The target is the phosphotransferase system mannitol/fructose-specific IIA domain.

Target sequence: MGALSGYLEARDILLGVQATGKRELFEMIGKHMEVAHDVPADSVASSLQRRELAGSTALGRGVAIPHARVKELDRIRLVYARLAPALSFDTPDGMAVSDVVALMVPAPATQDHLDVLAHVASLFSDQDFRKALHACQDPIQVKEVFERWPC

Starting minibinder sequence: QPSGPLTPEQEAELRAIFKAEDIPDEEIEEYLANIGELSLSLQASIINSLKEEAESGIPAENRQERGLRFYHNPEMFAVFNLLDSLREEARQ

Folding the sequences together gives this model.
């Protein structure tokens, strides 16, 4: 079982996301968090935006891992968004981002915050993992790839 | 979660690591202050990860890919993104 089990539910997998920029993307994620998890949309969006303005969260290879502490949370939450079209995130390799994993954590920071960031970055460093995700047609398949990927 | 300040020895080790990564002194001081406010167990985890990376070296066949600094090394990506998040919060 992957280290992300319990943090990413099928409803938190958003495919075909059409955002015109980072601000709109974070607003869309915030609205999702409000509907799905009863977390204030503006708190989520503003926290992600403030962190991103302090420095890009892009990993490279079309992936970004926006993250922030959100005081209203009682547990770690992940949202996977696949963007169509890809967005600029001021990436170190010049590639537009099509895969976004938003990590929202409660305060204070814990070992789980560090571990989840490392695990997500590790998964997306694997080209075969990215290819497997892009072959998925629905959120159930995506969740299964995240949960069952070796290592 | 038990907390406490970094020891002088831990602080000196972290300064050396951060300086070797060409991090400006101003940012180093922010990182140190923020690490010092974390639980002792999280402090230890961050310190151990940074020391292991500084000491382990990168296999020769992978050096050019890793020459991209922290952003393509999962452990270092995670450590520095956590530190940057803490720094952003402290500035509010």
């Amino acid at each position: 079982m992957g280290a992300l089990s319990g943090y990413l539910e099928a409803r938190d997998i958003l495919l075909g996301v059409q955002a015109t920029g980072k601000r709109e993307l974070f607003e869309m994620i915030g609205k999702h968090m409000e509907v799905a998890h009863d977390v204030p949309a503006d708190s989520v969006a503003s926290s992600l935006q403030r962190r991103e303005l302090a420095g890009s969260t892009a990993l490279g290879r079309g992936v970004a891992i926006p993250h922030a502490r959100v005081k209203e949370l009682d547990r770690i939450r992940l949202v996977y968004a696949r963007l169509a079209p890809a967005l600029s995130f001021d990436t170190p390799d010049g590639m537009a981002v099509s895969d976004v994993v938003a990590l929202m954590v409660p305060a204070p920071a814990t070992q789980d915050h560090l571990d989840v960031l490392a695990h997500v970055a590790s998964l997306f460093s694997d080209q075969d993992f990215r290819k497997a995700l892009h072959a998925c047609q629905d959120p159930i398949q995506v969740k299964e790839v995240f949960e069952r990927w070796p290592c | 979660q038990p907390s406490g300040p970094l020891t002088p020895e831990q602080e000196a080790e972290l300064r050396a690591i951060f300086k070797a990564e060409d991090i400006p002194d101003e940012e180093i001081e922010e990182y140190l202050a923020n690490i010092g406010e974390l639980s002792l167990s999280l402090q230890a985890s961050i310190i151990n990860s940074l020391k292991e990376e500084a000491e382990s070296g990168i296999p020769a066949e992978n050096r050019q890919e890793r020459g991209l600094r922290f952003y393509h090394n999962p452990e270092m990506f995670a450590v520095f993104n956590l530190l940057d998040s803490l720094r952003e919060e402290a500035r509010q």

All structures and effects on binding described here come from computational predictions of the complex, not from measurement.

With F77R and E88R in place, predicted binding is far weaker than for the starting design, which remains the baseline. Both positions lie in binder helix 5. F77 rests against target L59, I65 and A121, while E88 meets target R50, R51 and A54 and forms a salt bridge with R50. The variant cannot be placed reliably, but either edit could be costly: one puts a charge on a hydrophobic patch, and the other sets an arginine against two target arginines.

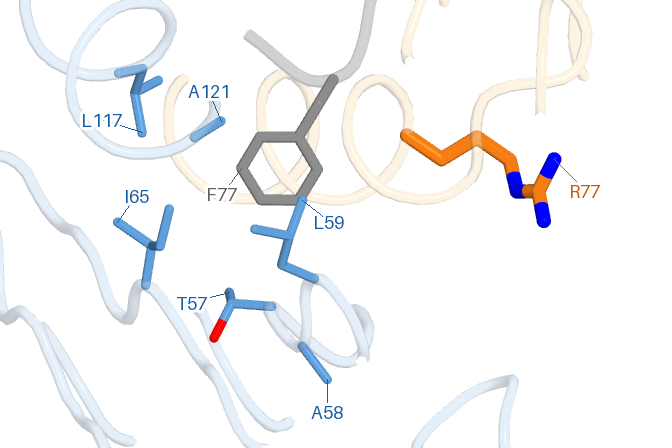
F77R laid onto the baseline pose near target L59, I65 and A121, with the old side chain gray, the new one orange and target residues blue. Here and below, any dashes link polar atoms that lie close in one sampled model; the text counts only contacts that most of the models share.

Incorporating Y71M and N81Q is predicted to boost affinity, and both edits enter the baseline. In binder helix 4, Y71 only grazes target L59, whereas M71 lies against target G60, R61, P92 and D93 and makes backbone hydrogen bonds to R61 and S125. In helix 5, Q81 keeps the asparagine's hydrogen bond to target R51 and trades contact with H67 for a bond to the backbone of S56. A flexible methionine and a longer amide may both fit these loops better, though their contributions cannot be separated.

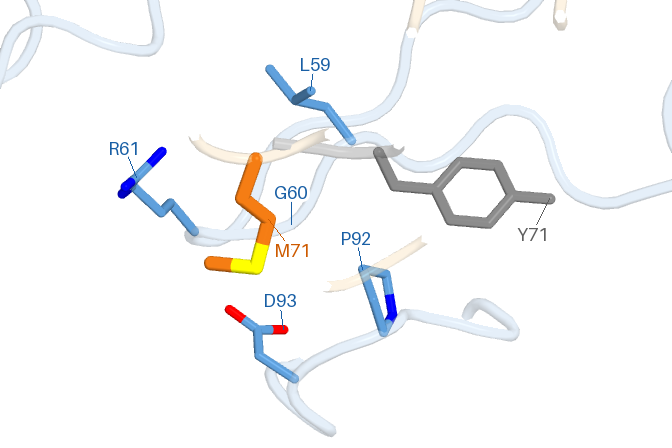
Y71M among target L59, G60, R61, P92 and D93, with the old binder laid onto the new pose.

When A78E and L86V are introduced, the modelled complex is much weaker, and no dependable pose emerges. In the baseline, these helix 5 residues touch the target at L117 and A118 and at A109, respectively. A glutamate in the alanine's snug, nonpolar site is the likelier cause, although the shorter valine may also lose contact.

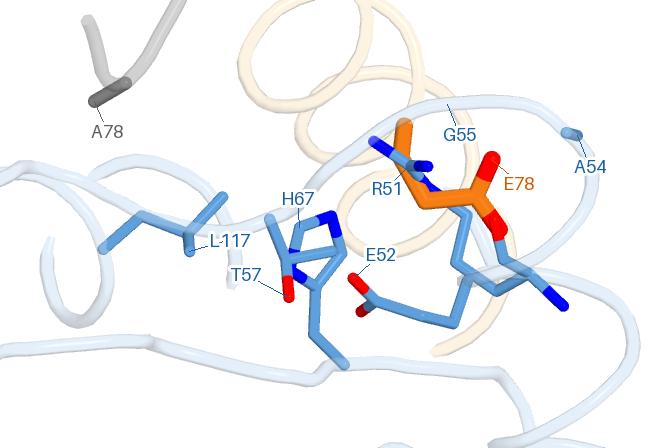
A78E laid onto the baseline pose, with target R51, E52, T57, H67 and L117.

The model indicates that M71R and F77D greatly weaken the interface. The binder gives up both the methionine beside target R61 and the ring that covers target A58, L59, I65 and A121. The new pose is uncertain, but the carboxylate would probably have to shed water on a nonpolar surface with little in return.

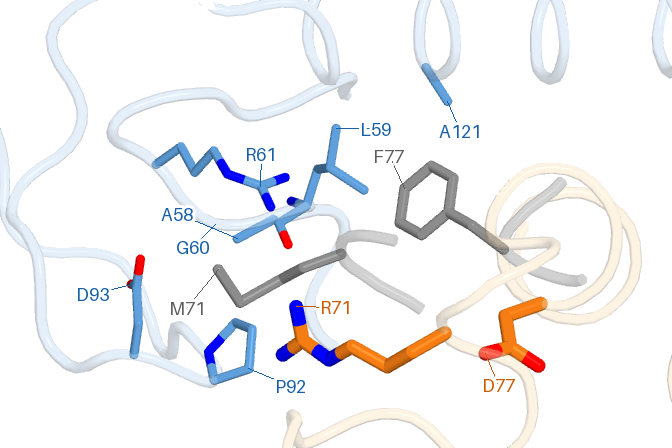
M71R and F77D laid onto the baseline pose, with target L59, R61, P92 and A121.

Should L86Y and Q92W be made, recognition of the target is expected to deteriorate sharply. Binder Y86 reaches target R69 as well as A109, and W92, at the binder's C-terminus, still lies against target R50. Nearby, however, binder L82 loses target A109 and binder E88 loses target R51. The larger rings may disturb the seating of helix 5.

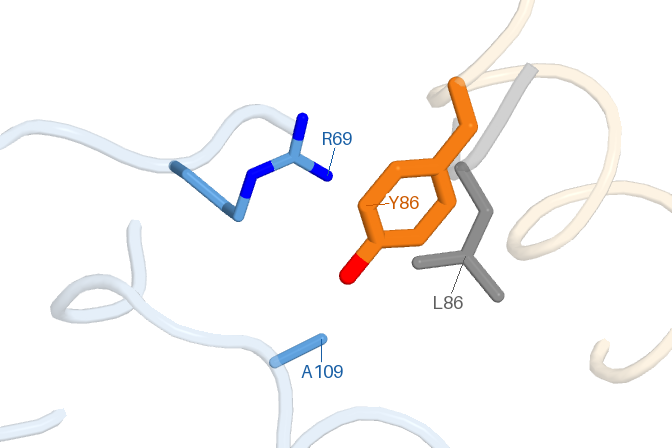
L86Y beside target R69 and A109.

The E37K and M71R variant's engagement with the target likely fades a great deal, by the model's estimate. K37, in binder helix 2, gains a backbone hydrogen bond to target Q111, but R71 holds none of the methionine's contacts. The pose shifts: some new contacts form, while binder L42 leaves target T110 and Q111 and binder S45 loses its hydrogen bond to Q111. Both steps containing M71R fare badly, which casts suspicion on it without isolating it.

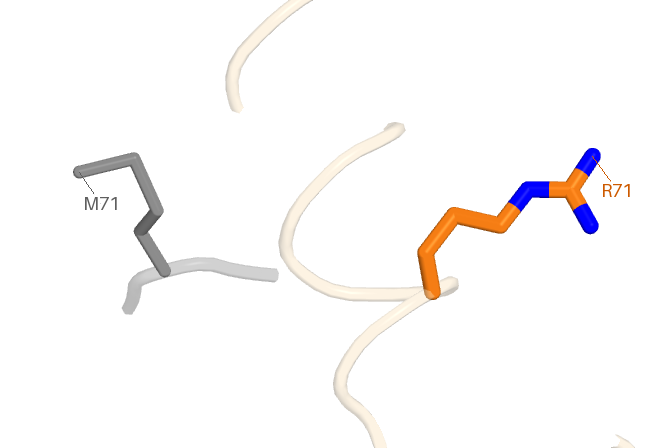
M71R with the old binder laid onto the new pose and no target residue close enough to draw.

With L42D and L82F in place, computed binding is far weaker than for the baseline. L42, in binder helix 3, covers target A109, T110 and Q111, whereas D42 only brushes Q111. In helix 5, F82 retains target H113 and L114 but exchanges A109 for T110. The binder shifts, breaking the salt bridge from its E88 to target R50 and the backbone hydrogen bond from its M71 to target S125. Lost nonpolar contact, added bulk or both may unseat it.

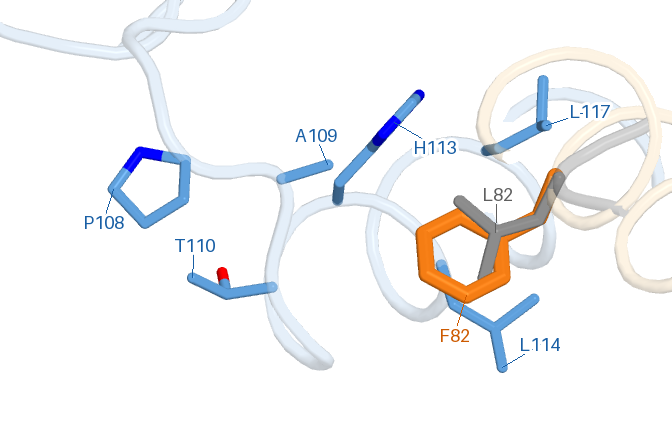
L82F among target A109, T110, H113 and L114.

Incorporating G67R and M76L raises predicted affinity, and the pair is carried forward. G67, in binder helix 4, scarcely reaches target P92. The arginine extends along target D90, T91 and P92, forms a salt bridge with D90, and hydrogen-bonds to S56 and the D90 backbone. Binder Q64 also gains a hydrogen bond to the backbone of target P92. Position 76, in helix 5, has no steady target contact before or after, so the arginine is the more plausible source of the gain, though it is not tested alone.

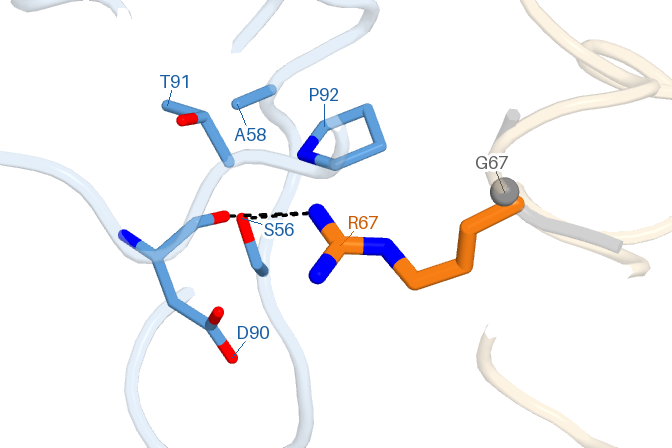
G67R with target S56, A58, D90, T91 and P92.

When S3T and Q64N are introduced, the predicted complex is about as tight as before, and the baseline stands. Binder position 3 lies in a loop with no steady target contact. In helix 4, the shorter N64 loses the hydrogen bond to target P92, while binder R67 gains one to the backbone of target A58 and loses its packing against D90. The Q64 bond therefore seems dispensable, or readily offset.

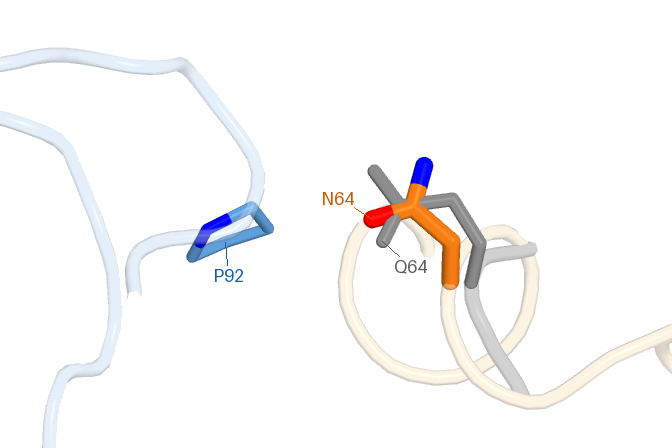
Q64N beside target P92.

According to the model, F77I and L86W severely weaken the interface, leaving no trustworthy pose. Isoleucine keeps binder position 77 hydrophobic, but its branched shape may not span target L59, I65 and A121 as the ring does. Tryptophan also adds considerable bulk where binder L86 only skims target A109, so either edit could be responsible.

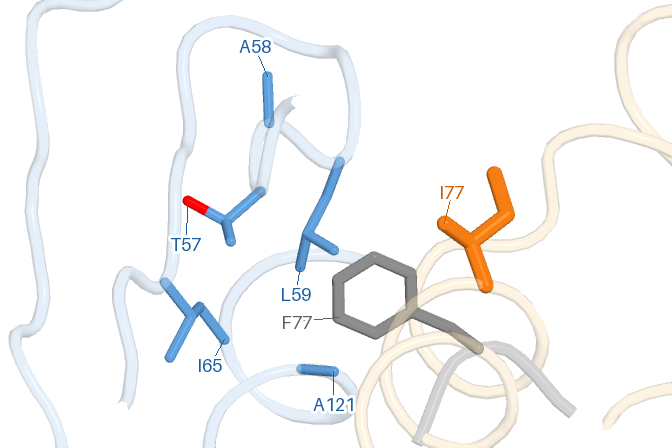
F77I with target T57, A58, L59, I65 and A121.

Should A78P and D84H be made, predicted recognition deteriorates markedly. The local contacts do not explain this: binder position 78 still meets target L117 and A118, and position 84 still hardly reaches target R51. Proline lacks a backbone amide hydrogen and may distort helix 5. Effects do appear farther away, where binder Q64 and R67 lose their hydrogen bonds to the target backbone at P92 and D90.

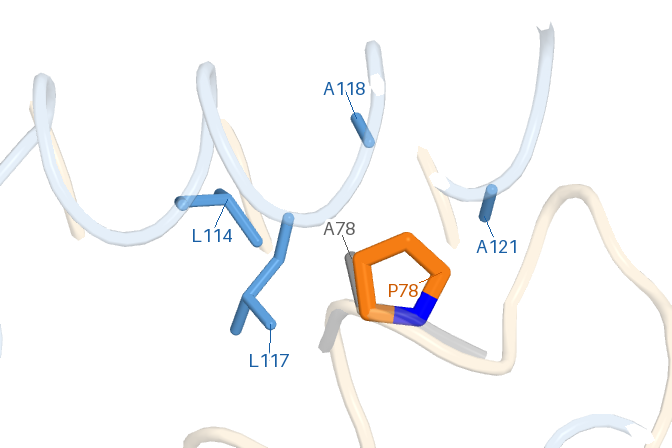
A78P against target L114, L117, A118 and A121.

For the L42I and L68Y variant, modelled engagement likely fades, a plain loss though smaller than in the preceding step. Binder I42 keeps target T110 and Q111 but lets go of A109 and L114, while binder L38 picks up the contact with A109. In helix 4, Y68 makes only glancing contact with target P92, on which the leucine rests. Leucine's shape appears to fit better at one or both sites.

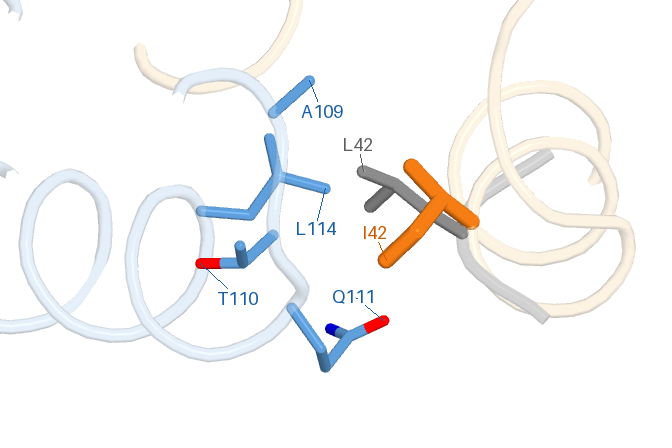
L42I with target A109, T110, Q111 and L114.

With L38Y and R67L in place, binding is expected to be far weaker than for the baseline, and the binder's placement is uncertain. L38 sits in a binder loop at the fringe of target A109. At position 67, a leucine side chain cannot reproduce the arginine's polar bonds to target S56 and D90, which offers the readier explanation.

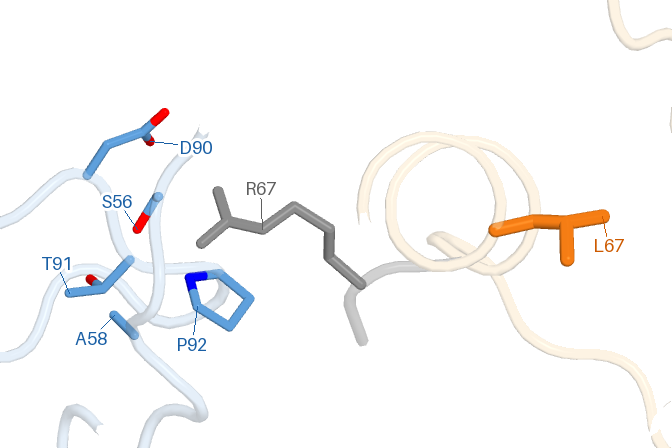
R67L laid onto the baseline pose, with target S56, D90, T91 and P92.

Incorporating Q64I and Q81L greatly reduces computed affinity. Binder I64 has no steady target contact. L81 lies against target T57, H67 and L117 and makes a backbone hydrogen bond to R51, but the glutamine's side-chain bonds to R51 and S56 are gone. Because losing the Q64 bond is tolerated in the step with Q64N, the missing amide at position 81 is the stronger suspect.

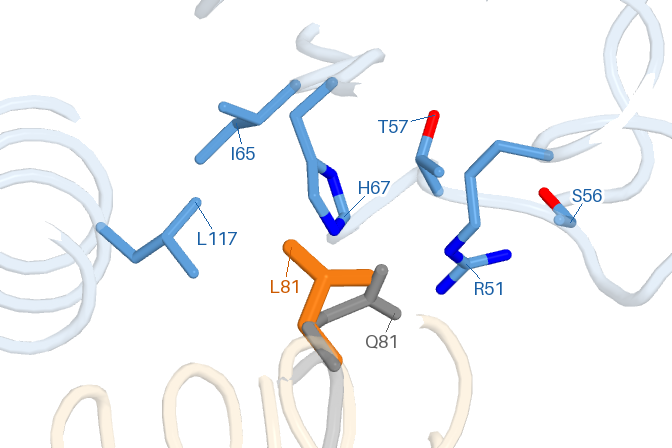
Q81L among target R51, S56, T57, H67 and L117.

When Q81M and L86F are introduced, the complex is predicted to be much weaker. Binder M81 touches target T57 and H67 and makes backbone hydrogen bonds to R51 and H67, yet loses the link to S56. F86 adds contact with target R69, while binder E88 loses its salt bridge to target R50 and its contact with R51. As with L86Y, a ring here may unsettle the end of the helix.

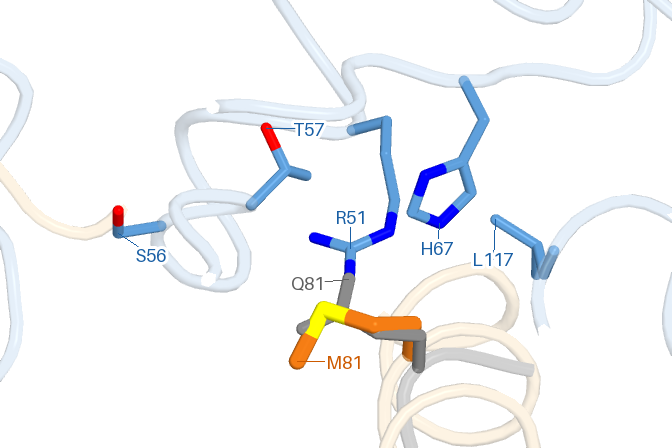
Q81M with target R51, S56, T57, H67 and L117.

The model finds that F77L and V79M weaken the interface drastically, and it yields no reliable pose. V79, in binder helix 5, has only marginal contact with target L114, and methionine could crowd that spot. Leucine at position 77, like isoleucine, may be too small to replace the ring, suggesting that hydrophobicity alone is not enough.

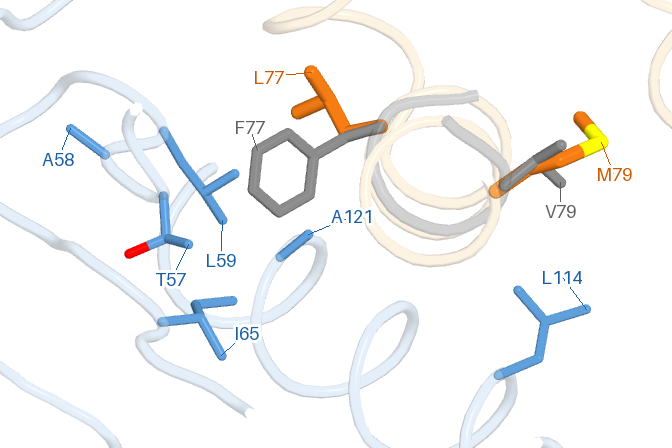
F77L and V79M with target L59, I65, L114 and A121.

Should R67L and M71W be made, computed recognition deteriorates steeply. Binder W71 spreads over target L59, G60, R61, F124 and S125 and hydrogen-bonds to the L59 backbone, but leaves P92 and D93. Of the arginine's target partners, L67 retains only P92. Binder Q81 also loses its bond to target S56, and binder R63 approaches the like charge of target R51. The indole's broad contact apparently fails to offset these changes, and may contribute to them.

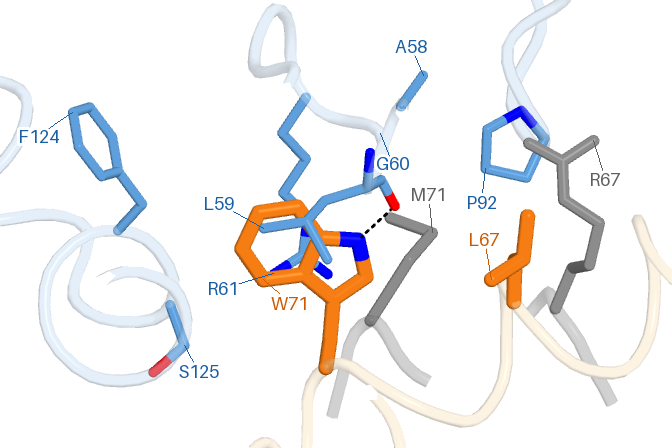
M71W and R67L with target L59, G60, R61, P92, F124 and S125.

The Q1D and Q81F variant's predicted engagement likely fades by a wide margin. The binder's first residue has no steady target contact in either form. F81 lies against target T57, H67 and L117, with a backbone hydrogen bond to H67, but forfeits the bonds to R51 and S56. Binder R67 also loses its salt bridge to target D90. Again, nonpolar contact seems a poor substitute for the amide.

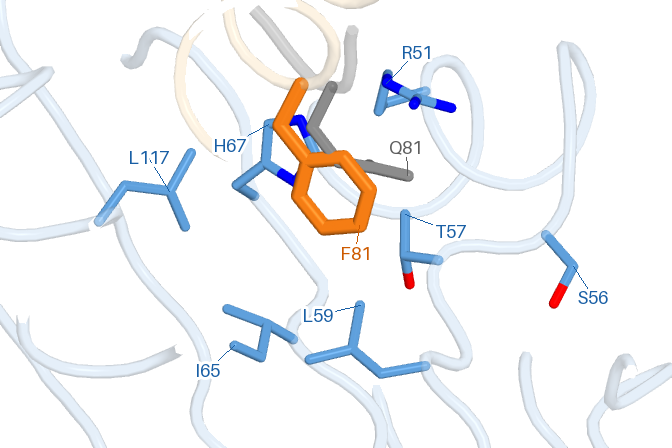
Q81F among target R51, S56, T57, H67 and L117.

The best design overall carries G67R, Y71M, M76L and N81Q. It is predicted to bind better than the starting design, and its interface is modelled with confidence.

Final sequence: QPSGPLTPEQEAELRAIFKAEDIPDEEIEEYLANIGELSLSLQASIINSLKEEAESGIPAENRQERRLRFMHNPELFAVFQLLDSLREEARQ

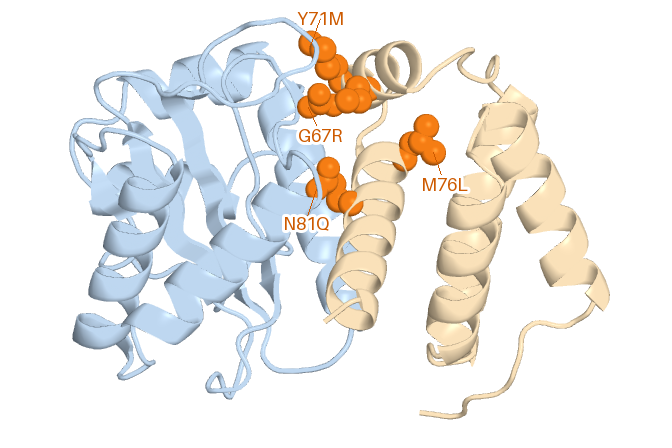
The final complex, with the target pale blue, the binder pale orange and the side chains that differ from the start as orange spheres.

Against this target, the predictions favor a closely fitted nonpolar core on binder helix 5: phenylalanine at 77 over target L59, I65 and A121, a small alanine at 78 against target L117 and A118, and leucine at 82 beside target H113 and L114. From helix 3, leucine at 42 covers target A109 to Q111, and serine at 45 hydrogen-bonds to Q111. From helix 4, a flexible methionine at 71 fits between the target loops bearing R61 and P92.

The favored polar residues each have definite partners. Arginine at 67 engages target D90 and S56, glutamine at 81 bridges target R51 and the S56 backbone, and glutamates at 88 and 89 pair with target R50 and R69.

Because the edits come in pairs, preferences at single positions remain inferences. The recurring patterns argue against charged or aliphatic replacements for binder F77, hydrophobic residues at 81, leucine at 67, arginine at 71 and aromatic rings at 86. Single steps also caution against glutamate or proline at 78, aspartate or isoleucine at 42, and charge reversal at 88. Throughout, the predictions favor keeping these matched polar contacts over trading them for more nonpolar bulk.